Reading a Nanobody Interface on a SigE Sigma Factor

A glycine, with no side chain to shield its backbone, sits in a loop of the binding site on our target, a SigE family RNA polymerase sigma factor from Streptomycetaceae. The rest of the site is mostly helical. All structures and binding effects here are computed, not observed.

Target: MPGDEADFIEFAVSRQQSLYGLAFLLSGSREGAQDLTQTALARLFRYWRRASRAEDLDAYARTVLLRVFFAEKKRARRERAAHMLLDPPPPPDLPDLRLTVAAALDRLPPRTRAVVVLRYWADLSVEDTAAALGCSTGTVKTLSSRSRDRLRELLPDDLWKEHRHAG

Starting nanobody: QVQLVESGGGLVQAGGSLRLSCGASGTTSSINYMGWYRQASGKQRELVASINLMDDEDYADSVKGRFTISRDNAKNTVYLQMNSLKPEDTAVYYCKAILSLGKRRYDYWGQGTQVTVSS

Here is the predicted structure of the unmutated complex.
């Protein structure tokens, strides 16, 4: 039955890996990705009756994950300001090319990182990315341009080939 | 269904302060944008302040430095702190929320709350 506990468990099992992948690109660490994914799934469960009726449940879940991500970044900024600056932990040691991209993304400001992940990992249009983040298409274009310049400095050129954008 | 309920409007003397609240019922956590608009008598509705999913804040030039938008994500509530109020701030203030689900976009408006600033 839509909106019951068994229906949620089926959704969570089938989508956990894709949500975790998105969370990993946003957070830059396994622990951060696990925390984001668990918090997003907990919120989806809390509101499951409404969420299960969404026309695009995957987009709904993605928005919940993004809200959790930005809420955590805001909280962390306040805690650093209140308790003196702390050096951020170093990026985790990860053994493959996907992890090199994650390390480079971790060096972007959170809002720029979210634009890159939505545009190129989730394959959203400029318009859909703007709507998802609640900003103008001009903002998405500007942040995409800045991210391309920064990522070109951090990544090998061949990581920008178009086959990386195949959905 | 998201329903928006504004509160905190009223009559205040010039130089005074008010705090508007807008609560979003329906218990969704997927709201991408919340903002305050106002419409003075005989004028078009204009953006006053907004906050998006990324916590970007946008303000009309006429209110910068006097008004502050804030959000409580746990309650799906947005606030507008209005300080140093002027008679030209007199208007009906509306809350807006945008929900984006992939390629589907839903705009929700509150019914408005009156703010009147007297000399």
């Amino acid at each position: 039955m839509p909106g019951d506990e068994a229906d949620f468990i089926e959704f969570a099992v089938s989508r956990q890996q894709s949500l975790y992948g998105l969370a990993f690109l946003l957070s830059g660490s396994r622990e951060g990705a696990q925390d984001l994914t668990q918090t997003a799934l907990a919120r989806l469960f809390r509101y499951w009756r409404r969420a299960s009726r969404a026309e695009d449940l995957d987009a709904y879940a993605r928005t919940v994950l993004l809200r959790v991500f930005f809420a955590e970044k805001k909280r962390a900024r306040r805690e650093r300001a209140a308790h003196m600056l702390l050096d951020p932990p170093p990026p985790p040691d990860l053994p493959d090319l996907r992890l090199t991209v994650a390390a480079a993304l971790d060096r972007l400001p959170p809002r720029t990182r979210a634009v890159v992940v939505l545009r190129y990992w989730a394959d959203l249009s400029v318009e859909d990315t703007a709507a998802a983040l609640g900003c103008s298409t001009g903002t998405v274009k500007t942040l995409s341009s800045r991210s391309r310049d920064r990522l070109r400095e951090l990544l090998p050129d061949d990581l920008w080939k178009e086959h990386r954008h195949a959905g | 269904q998201v329903q928006l309920v504004e509160s905190g409007g009223g009559l205040v003397q010039a130089g005074g302060s008010l705090r508007l609240s807008c609560g979003a019922s329906g218990t969704t956590s997927s709201i991408n944008y919340m903002g305050w608009y106002r419409q003075a008598s005989g004028k078009q509705r204009e953006l006053v302040a907004s906050i998006n999913l990324m916590d970007d804040e946008d303000y009309a030039d006429s209110v910068k430095g006097r008004f502050t938008i804030s959000r409580d994500n746990a309650k799906n509530t947005v606030y507008l702190q209005m300080n140093s109020l002027k008679p030209e701030d007199t208007a009906v203030y509306y809350c807006k929320a945008i929900l984006s689900l992939g390629k589907r976009r839903y705009d929700y408006w509150g019914q408005g709350t009156q703010v009147t600033v007297s000399s």

Numbering is sequential along each chain. Swapped residues belong to the binder, and the partners they touch belong to the target. Each candidate is made from, and compared with, the parent sequence, the best design so far.

1. Asn32 in CDR1 packs against the target's Ala132 and hydrogen-bonds to its backbone. Does Asn32Leu compromise binding? Prediction: yes, severely. No reliable pose emerges. Leucine's bulkier fork may fit poorly so close to the target's backbone.

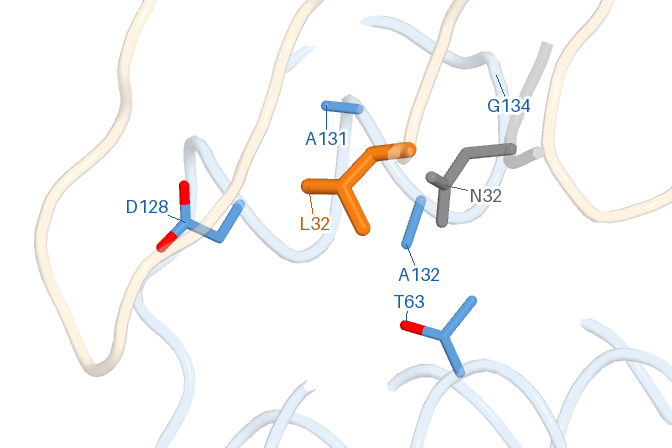
Asn32Leu near the target's Ala131, Ala132 and Gly134, with the old side chain gray, the new one orange and target residues blue. In every panel, a dashed line is a polar contact in that particular model; the text goes by what most predictions agree on, which may be fewer bonds.

2. Ser30 in CDR1 rests against Tyr60. Does Ser30Gly compromise binding relative to the parent sequence? Prediction: no, it roughly matches it. Glycine only grazes Tyr60, Thr63 and Val64, and the binder's Gly26 and Tyr106 lose hydrogen bonds. Serine apparently contributes little, but the parent stays.

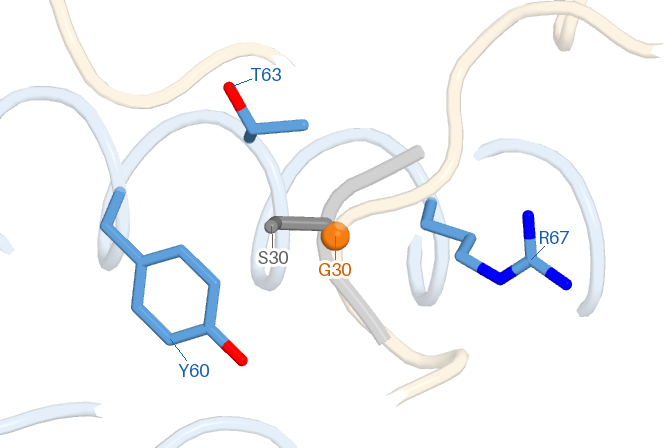
Ser30Gly with the target's Tyr60, Thr63 and Arg67.

3. In CDR1, Thr27 brushes Arg50, while Asn32 bonds to Ala132. How should Thr27Ile with Asn32Tyr rank? Prediction: far below the parent sequence. The complex cannot be placed confidently. A ring may crowd position 32, though either swap could be responsible.

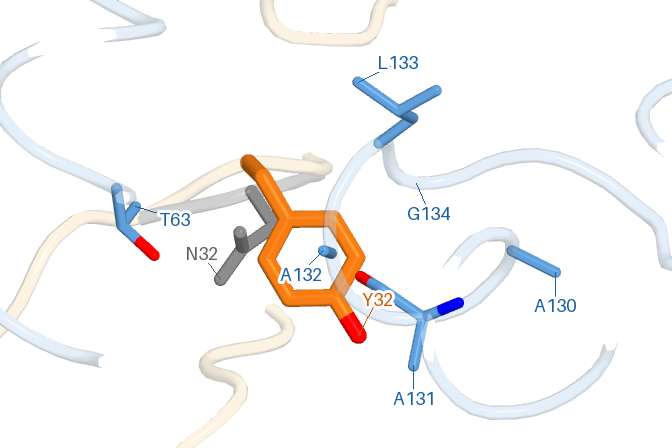
Asn32Tyr, laid onto the parent's pose, near the target's Ala131, Ala132 and Gly134.

4. Asn52 in CDR2 packs on Gly134 and hydrogen-bonds to its backbone; Arg104 in CDR3 forms a salt bridge with Glu55. Is Asn52Ile with Arg104Lys an upgrade or a downgrade for binding? Prediction: a large downgrade. The pose is uncertain. Lysine keeps the charge, whereas isoleucine's side chain cannot hydrogen-bond, making position 52 the likelier cause.

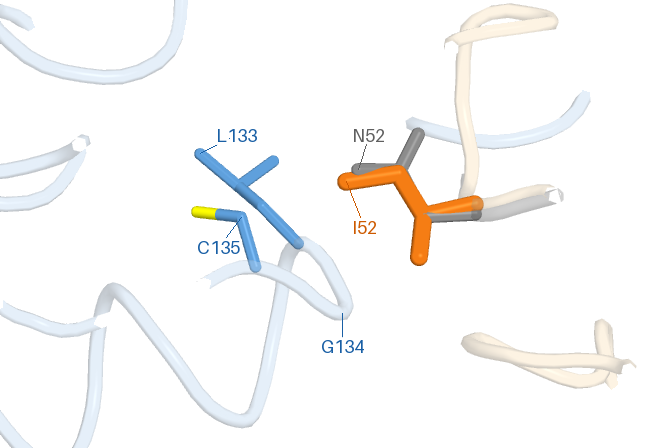
Asn52Ile, laid onto the parent's pose, beside the target's Leu133, Gly134 and Cys135.

5. Tyr106 in CDR3 hydrogen-bonds to Glu55. Were the binder to carry Tyr106Arg, how would it fare? Prediction: likely on par with the parent sequence, which stays. Arginine forms a salt bridge with Glu55, seemingly an even trade of polar contacts.

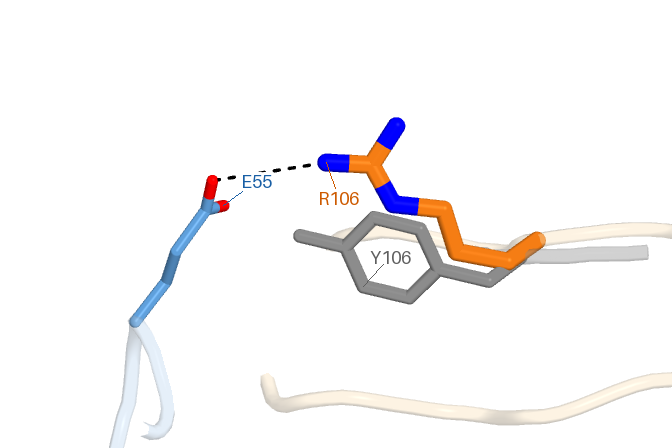
Tyr106Arg with the target's Glu55.

6. Ser30 touches Tyr60. Leu53 in CDR2 nestles against Leu66, Arg67 and Leu133, sharing a backbone hydrogen bond with the last. Does Ser30Asp with Leu53Ser weaken or strengthen binding? Prediction: it weakens it greatly. No dependable pose remains. Serine probably leaves a greasy patch unfilled, and a charge at 30 may add to the cost.

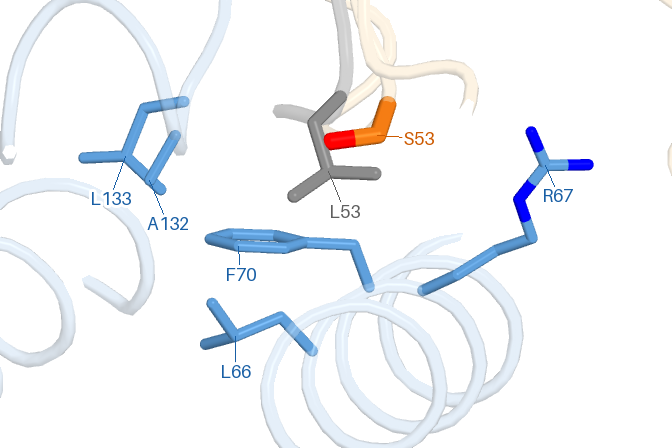
Leu53Ser, laid onto the parent's pose, among the target's Leu66, Arg67, Phe70 and Leu133.

7. Asn52 bonds to the Gly134 backbone. Does Asn52Asp compromise binding? Prediction: yes, badly. The modelled arrangement becomes unreliable. Aspartate keeps the shape but adds charge and lacks the amide NH₂, suggesting that this spot needs a neutral hydrogen-bond donor.

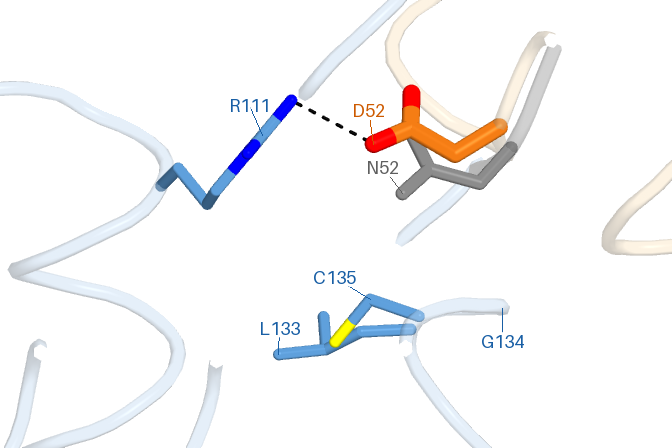
Asn52Asp near the target's Arg111, Leu133, Gly134 and Cys135.

8. In CDR2, Leu53 lies against Leu66, Arg67 and Leu133, and Asp55 skims Phe70 and Lys74. Does Leu53Tyr with Asp55Tyr compromise binding relative to the parent sequence? Prediction: yes, by a wide margin. There is no trustworthy pose. Tyrosine may overfill position 53, and position 55 loses a negative charge near a lysine; the effects cannot be separated.

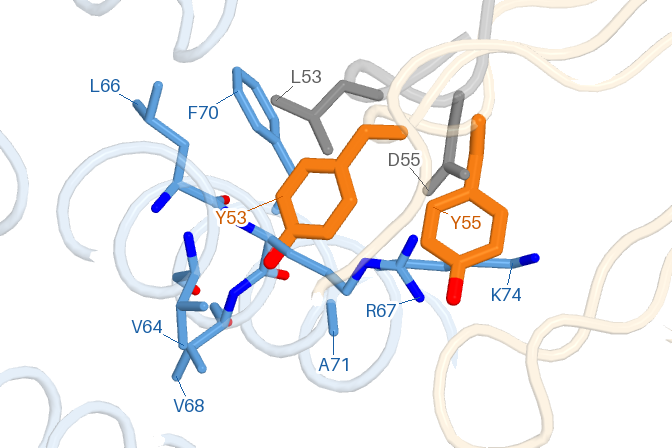
Leu53Tyr and Asp55Tyr, laid onto the parent's pose, with the target's Leu66, Arg67, Phe70 and Lys74.

9. Asp56 in CDR2 pairs with Arg111, and Leu101 in CDR3 packs on Tyr60. Where should Asp56Glu with Leu101Ile rank for binding? Prediction: below the parent sequence. Its placement is doubtful. Both swaps preserve chemistry, so reach or branching may matter at one or both positions.

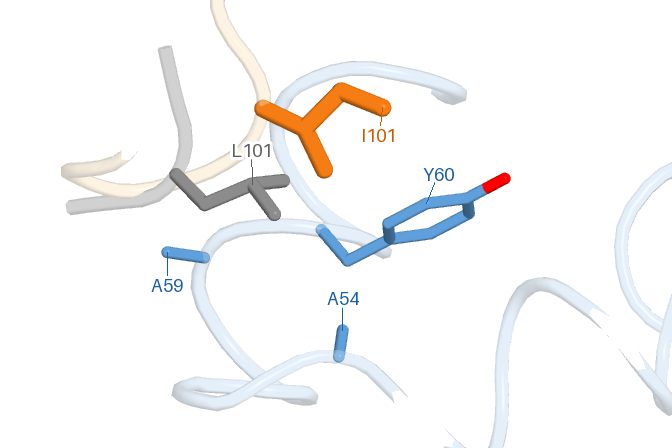
Leu101Ile near the target's Ala54, Ala59 and Tyr60.

10. Leu53 contacts Leu66, Arg67 and Leu133. Is Leu53Ile an upgrade or a downgrade? Prediction: an upgrade, and the new parent sequence. Isoleucine keeps those packing partners and adds Phe70, although the backbone hydrogen bond to Leu133 drops out. Its branching probably suits this hydrophobic patch better.

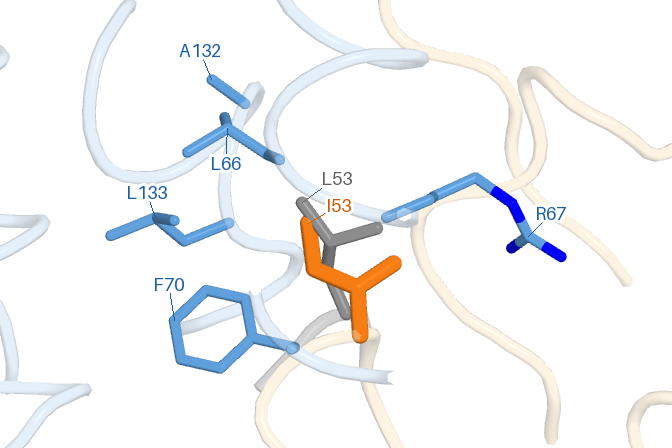
Leu53Ile among the target's Leu66, Arg67, Phe70 and Leu133.

11. The backbone of Ser29 in CDR1 bonds to Arg67, and Asn52 now bonds to the backbones of Leu133 and Gly134. How would a binder carrying Ser29Leu and Asn52Tyr fare? Prediction: likely much worse than the parent sequence. No convincing pose forms. Losing the amide at 52 could suffice, leaving leucine's effect unknown.

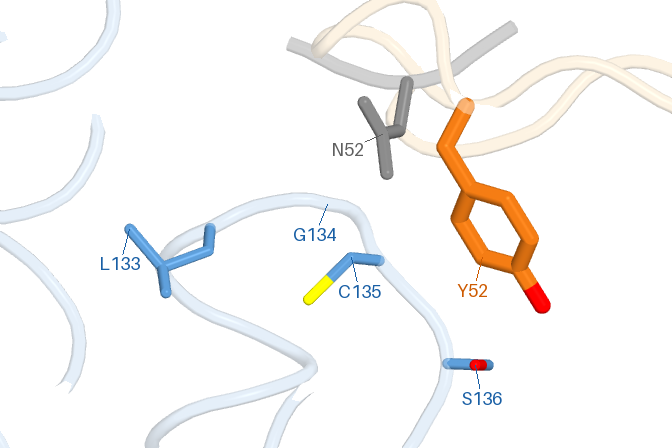
Asn52Tyr beside the target's Leu133, Gly134 and Cys135.

12. Ser29 holds Arg67 through its backbone, and Ser30 leans on Tyr60. Does Ser29Glu with Ser30Leu weaken or strengthen binding? Prediction: it strengthens it, so both swaps carry forward. Glu29 trades the Arg67 bond for packing on Ala54 and a hydrogen bond to the Glu55 backbone. Leu30 covers Tyr60, Thr63, Val64 and Arg67. The binder's Thr28 now meets the target's Arg50, while its framework Arg71 approaches the like-charged Arg67. Broader packing plausibly helps, but neither swap is tested alone.

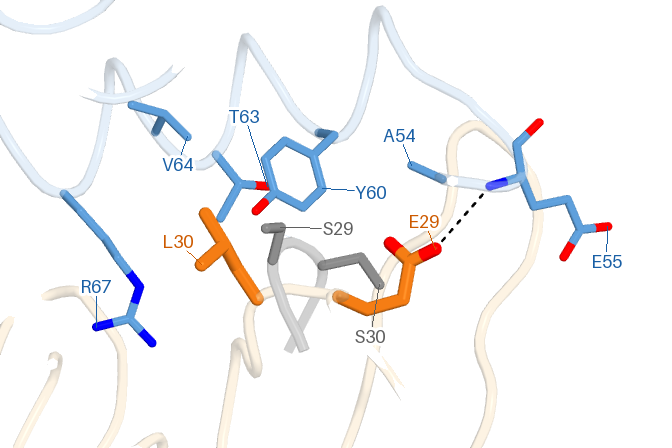
Ser29Glu and Ser30Leu, with the old binder laid onto the new pose, near the target's Ala54, Glu55, Tyr60 and Val64.

13. Glu29 touches Ala54 and Glu55, while Asn52 bonds to Gly134. Does Glu29Ile with Asn52Tyr compromise binding? Prediction: yes, heavily. No pose is credible. Every candidate replacing Asn52 has fallen sharply, so this says little about isoleucine at 29.

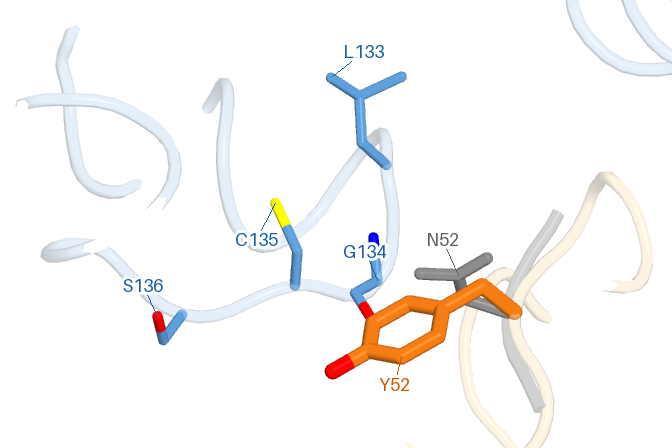
Asn52Tyr, laid onto the parent's pose, with the target's Leu133, Gly134 and Cys135.

14. Ile98 in CDR3 makes only glancing contact with Ala131. Does Ile98Thr compromise binding relative to the parent sequence? Prediction: no, it improves it, and the swap is kept. Threonine has no lasting target contact. The binder's Glu29 leaves Ala54 and Glu55 to pack on Tyr47, form a salt bridge with Arg50 and hydrogen-bond to Tyr60, while Thr28 releases Arg50. The benefit seems indirect, and the contacts do not show how it arises.

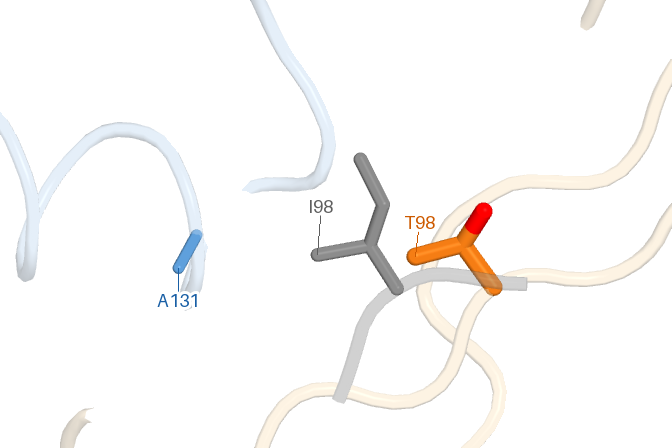
Ile98Thr with the target's Ala131.

15. Asn32 now bonds to the Ala131 backbone and packs on Gly134; Leu101 rests on Ala59 and Tyr60. How should Asn32Tyr with Leu101Ile rank? Prediction: far below the parent sequence. The pose is again unresolved. Crowding at 32 is plausible, but both swaps have appeared in earlier losing pairs.

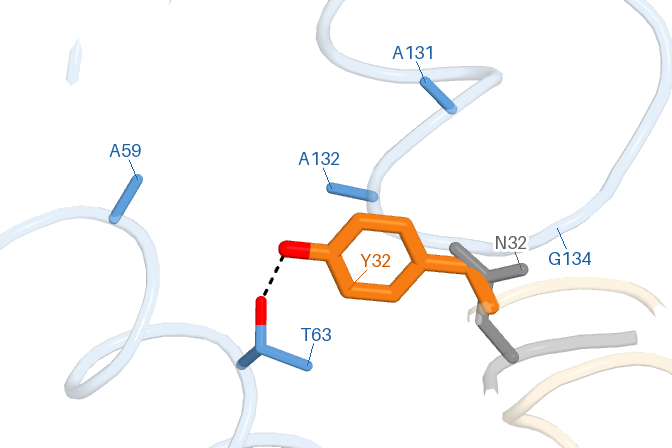
Asn32Tyr near the target's Ala131, Ala132 and Gly134.

16. Thr28 in CDR1 lightly touches Arg67, and Asn32 contacts Ala131 and Gly134. Is Thr28Val with Asn32Val an upgrade or a downgrade? Prediction: an upgrade, and both swaps are kept. Val28 bonds to Arg67 through its backbone, and Val32 packs on Gly134. The binder's Glu29 adds packing on Val64, while its Ser100 gives up packing on Ala131 and gains a backbone bond to Thr63. Credit cannot be divided, but compact size seems to matter more at 32 than a hydrogen bond.

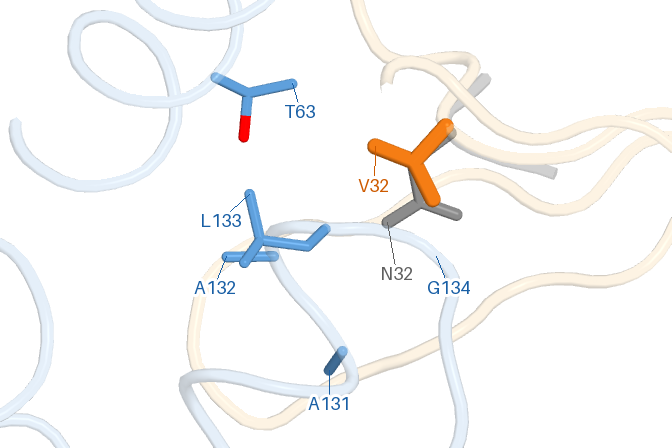
Asn32Val near the target's Ala131, Ala132 and Gly134.

This last candidate is the best overall, carrying Thr28Val, Ser29Glu, Ser30Leu, Asn32Val, Leu53Ile and Ile98Thr. It is predicted to bind far better than the starting nanobody, with a confidently modelled interface.

Final nanobody: QVQLVESGGGLVQAGGSLRLSCGASGTVELIVYMGWYRQASGKQRELVASINIMDDEDYADSVKGRFTISRDNAKNTVYLQMNSLKPEDTAVYYCKATLSLGKRRYDYWGQGTQVTVSS

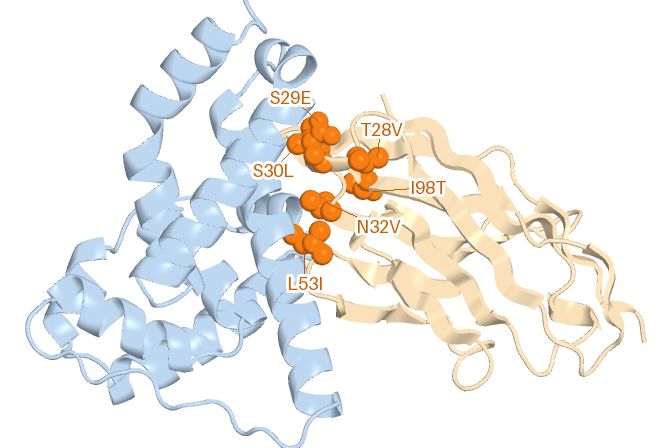
The final complex, with the target pale blue, the binder pale orange and side chains that differ from the start as orange spheres.

What does this target want? In CDR2, the predictions favor Asn52 against the target's Gly134 backbone, and a medium, branched hydrophobe, Ile53, against Leu66, Phe70 and Leu133. The binder's Met54, never varied, packs alongside. In CDR1 they favor a compact residue at 32 and the pairing of Glu29, facing the target's Arg50, with Leu30 on Tyr60. CDR1's backbone holds the target's Arg67.

In CDR3, the predictions favor Thr98 and keeping Leu101 on Tyr60. Opposite charges complete the modelled interface: the binder's Asp55 meets Lys74 and Arg77, its Asp56 meets Arg111, its Lys103 meets Asp128, and its Arg104 meets Glu55. The predictions argue against replacing Asn52 or placing leucine at 32 and, on evidence from paired swaps only, against tyrosine at 32 and serine or tyrosine at 53.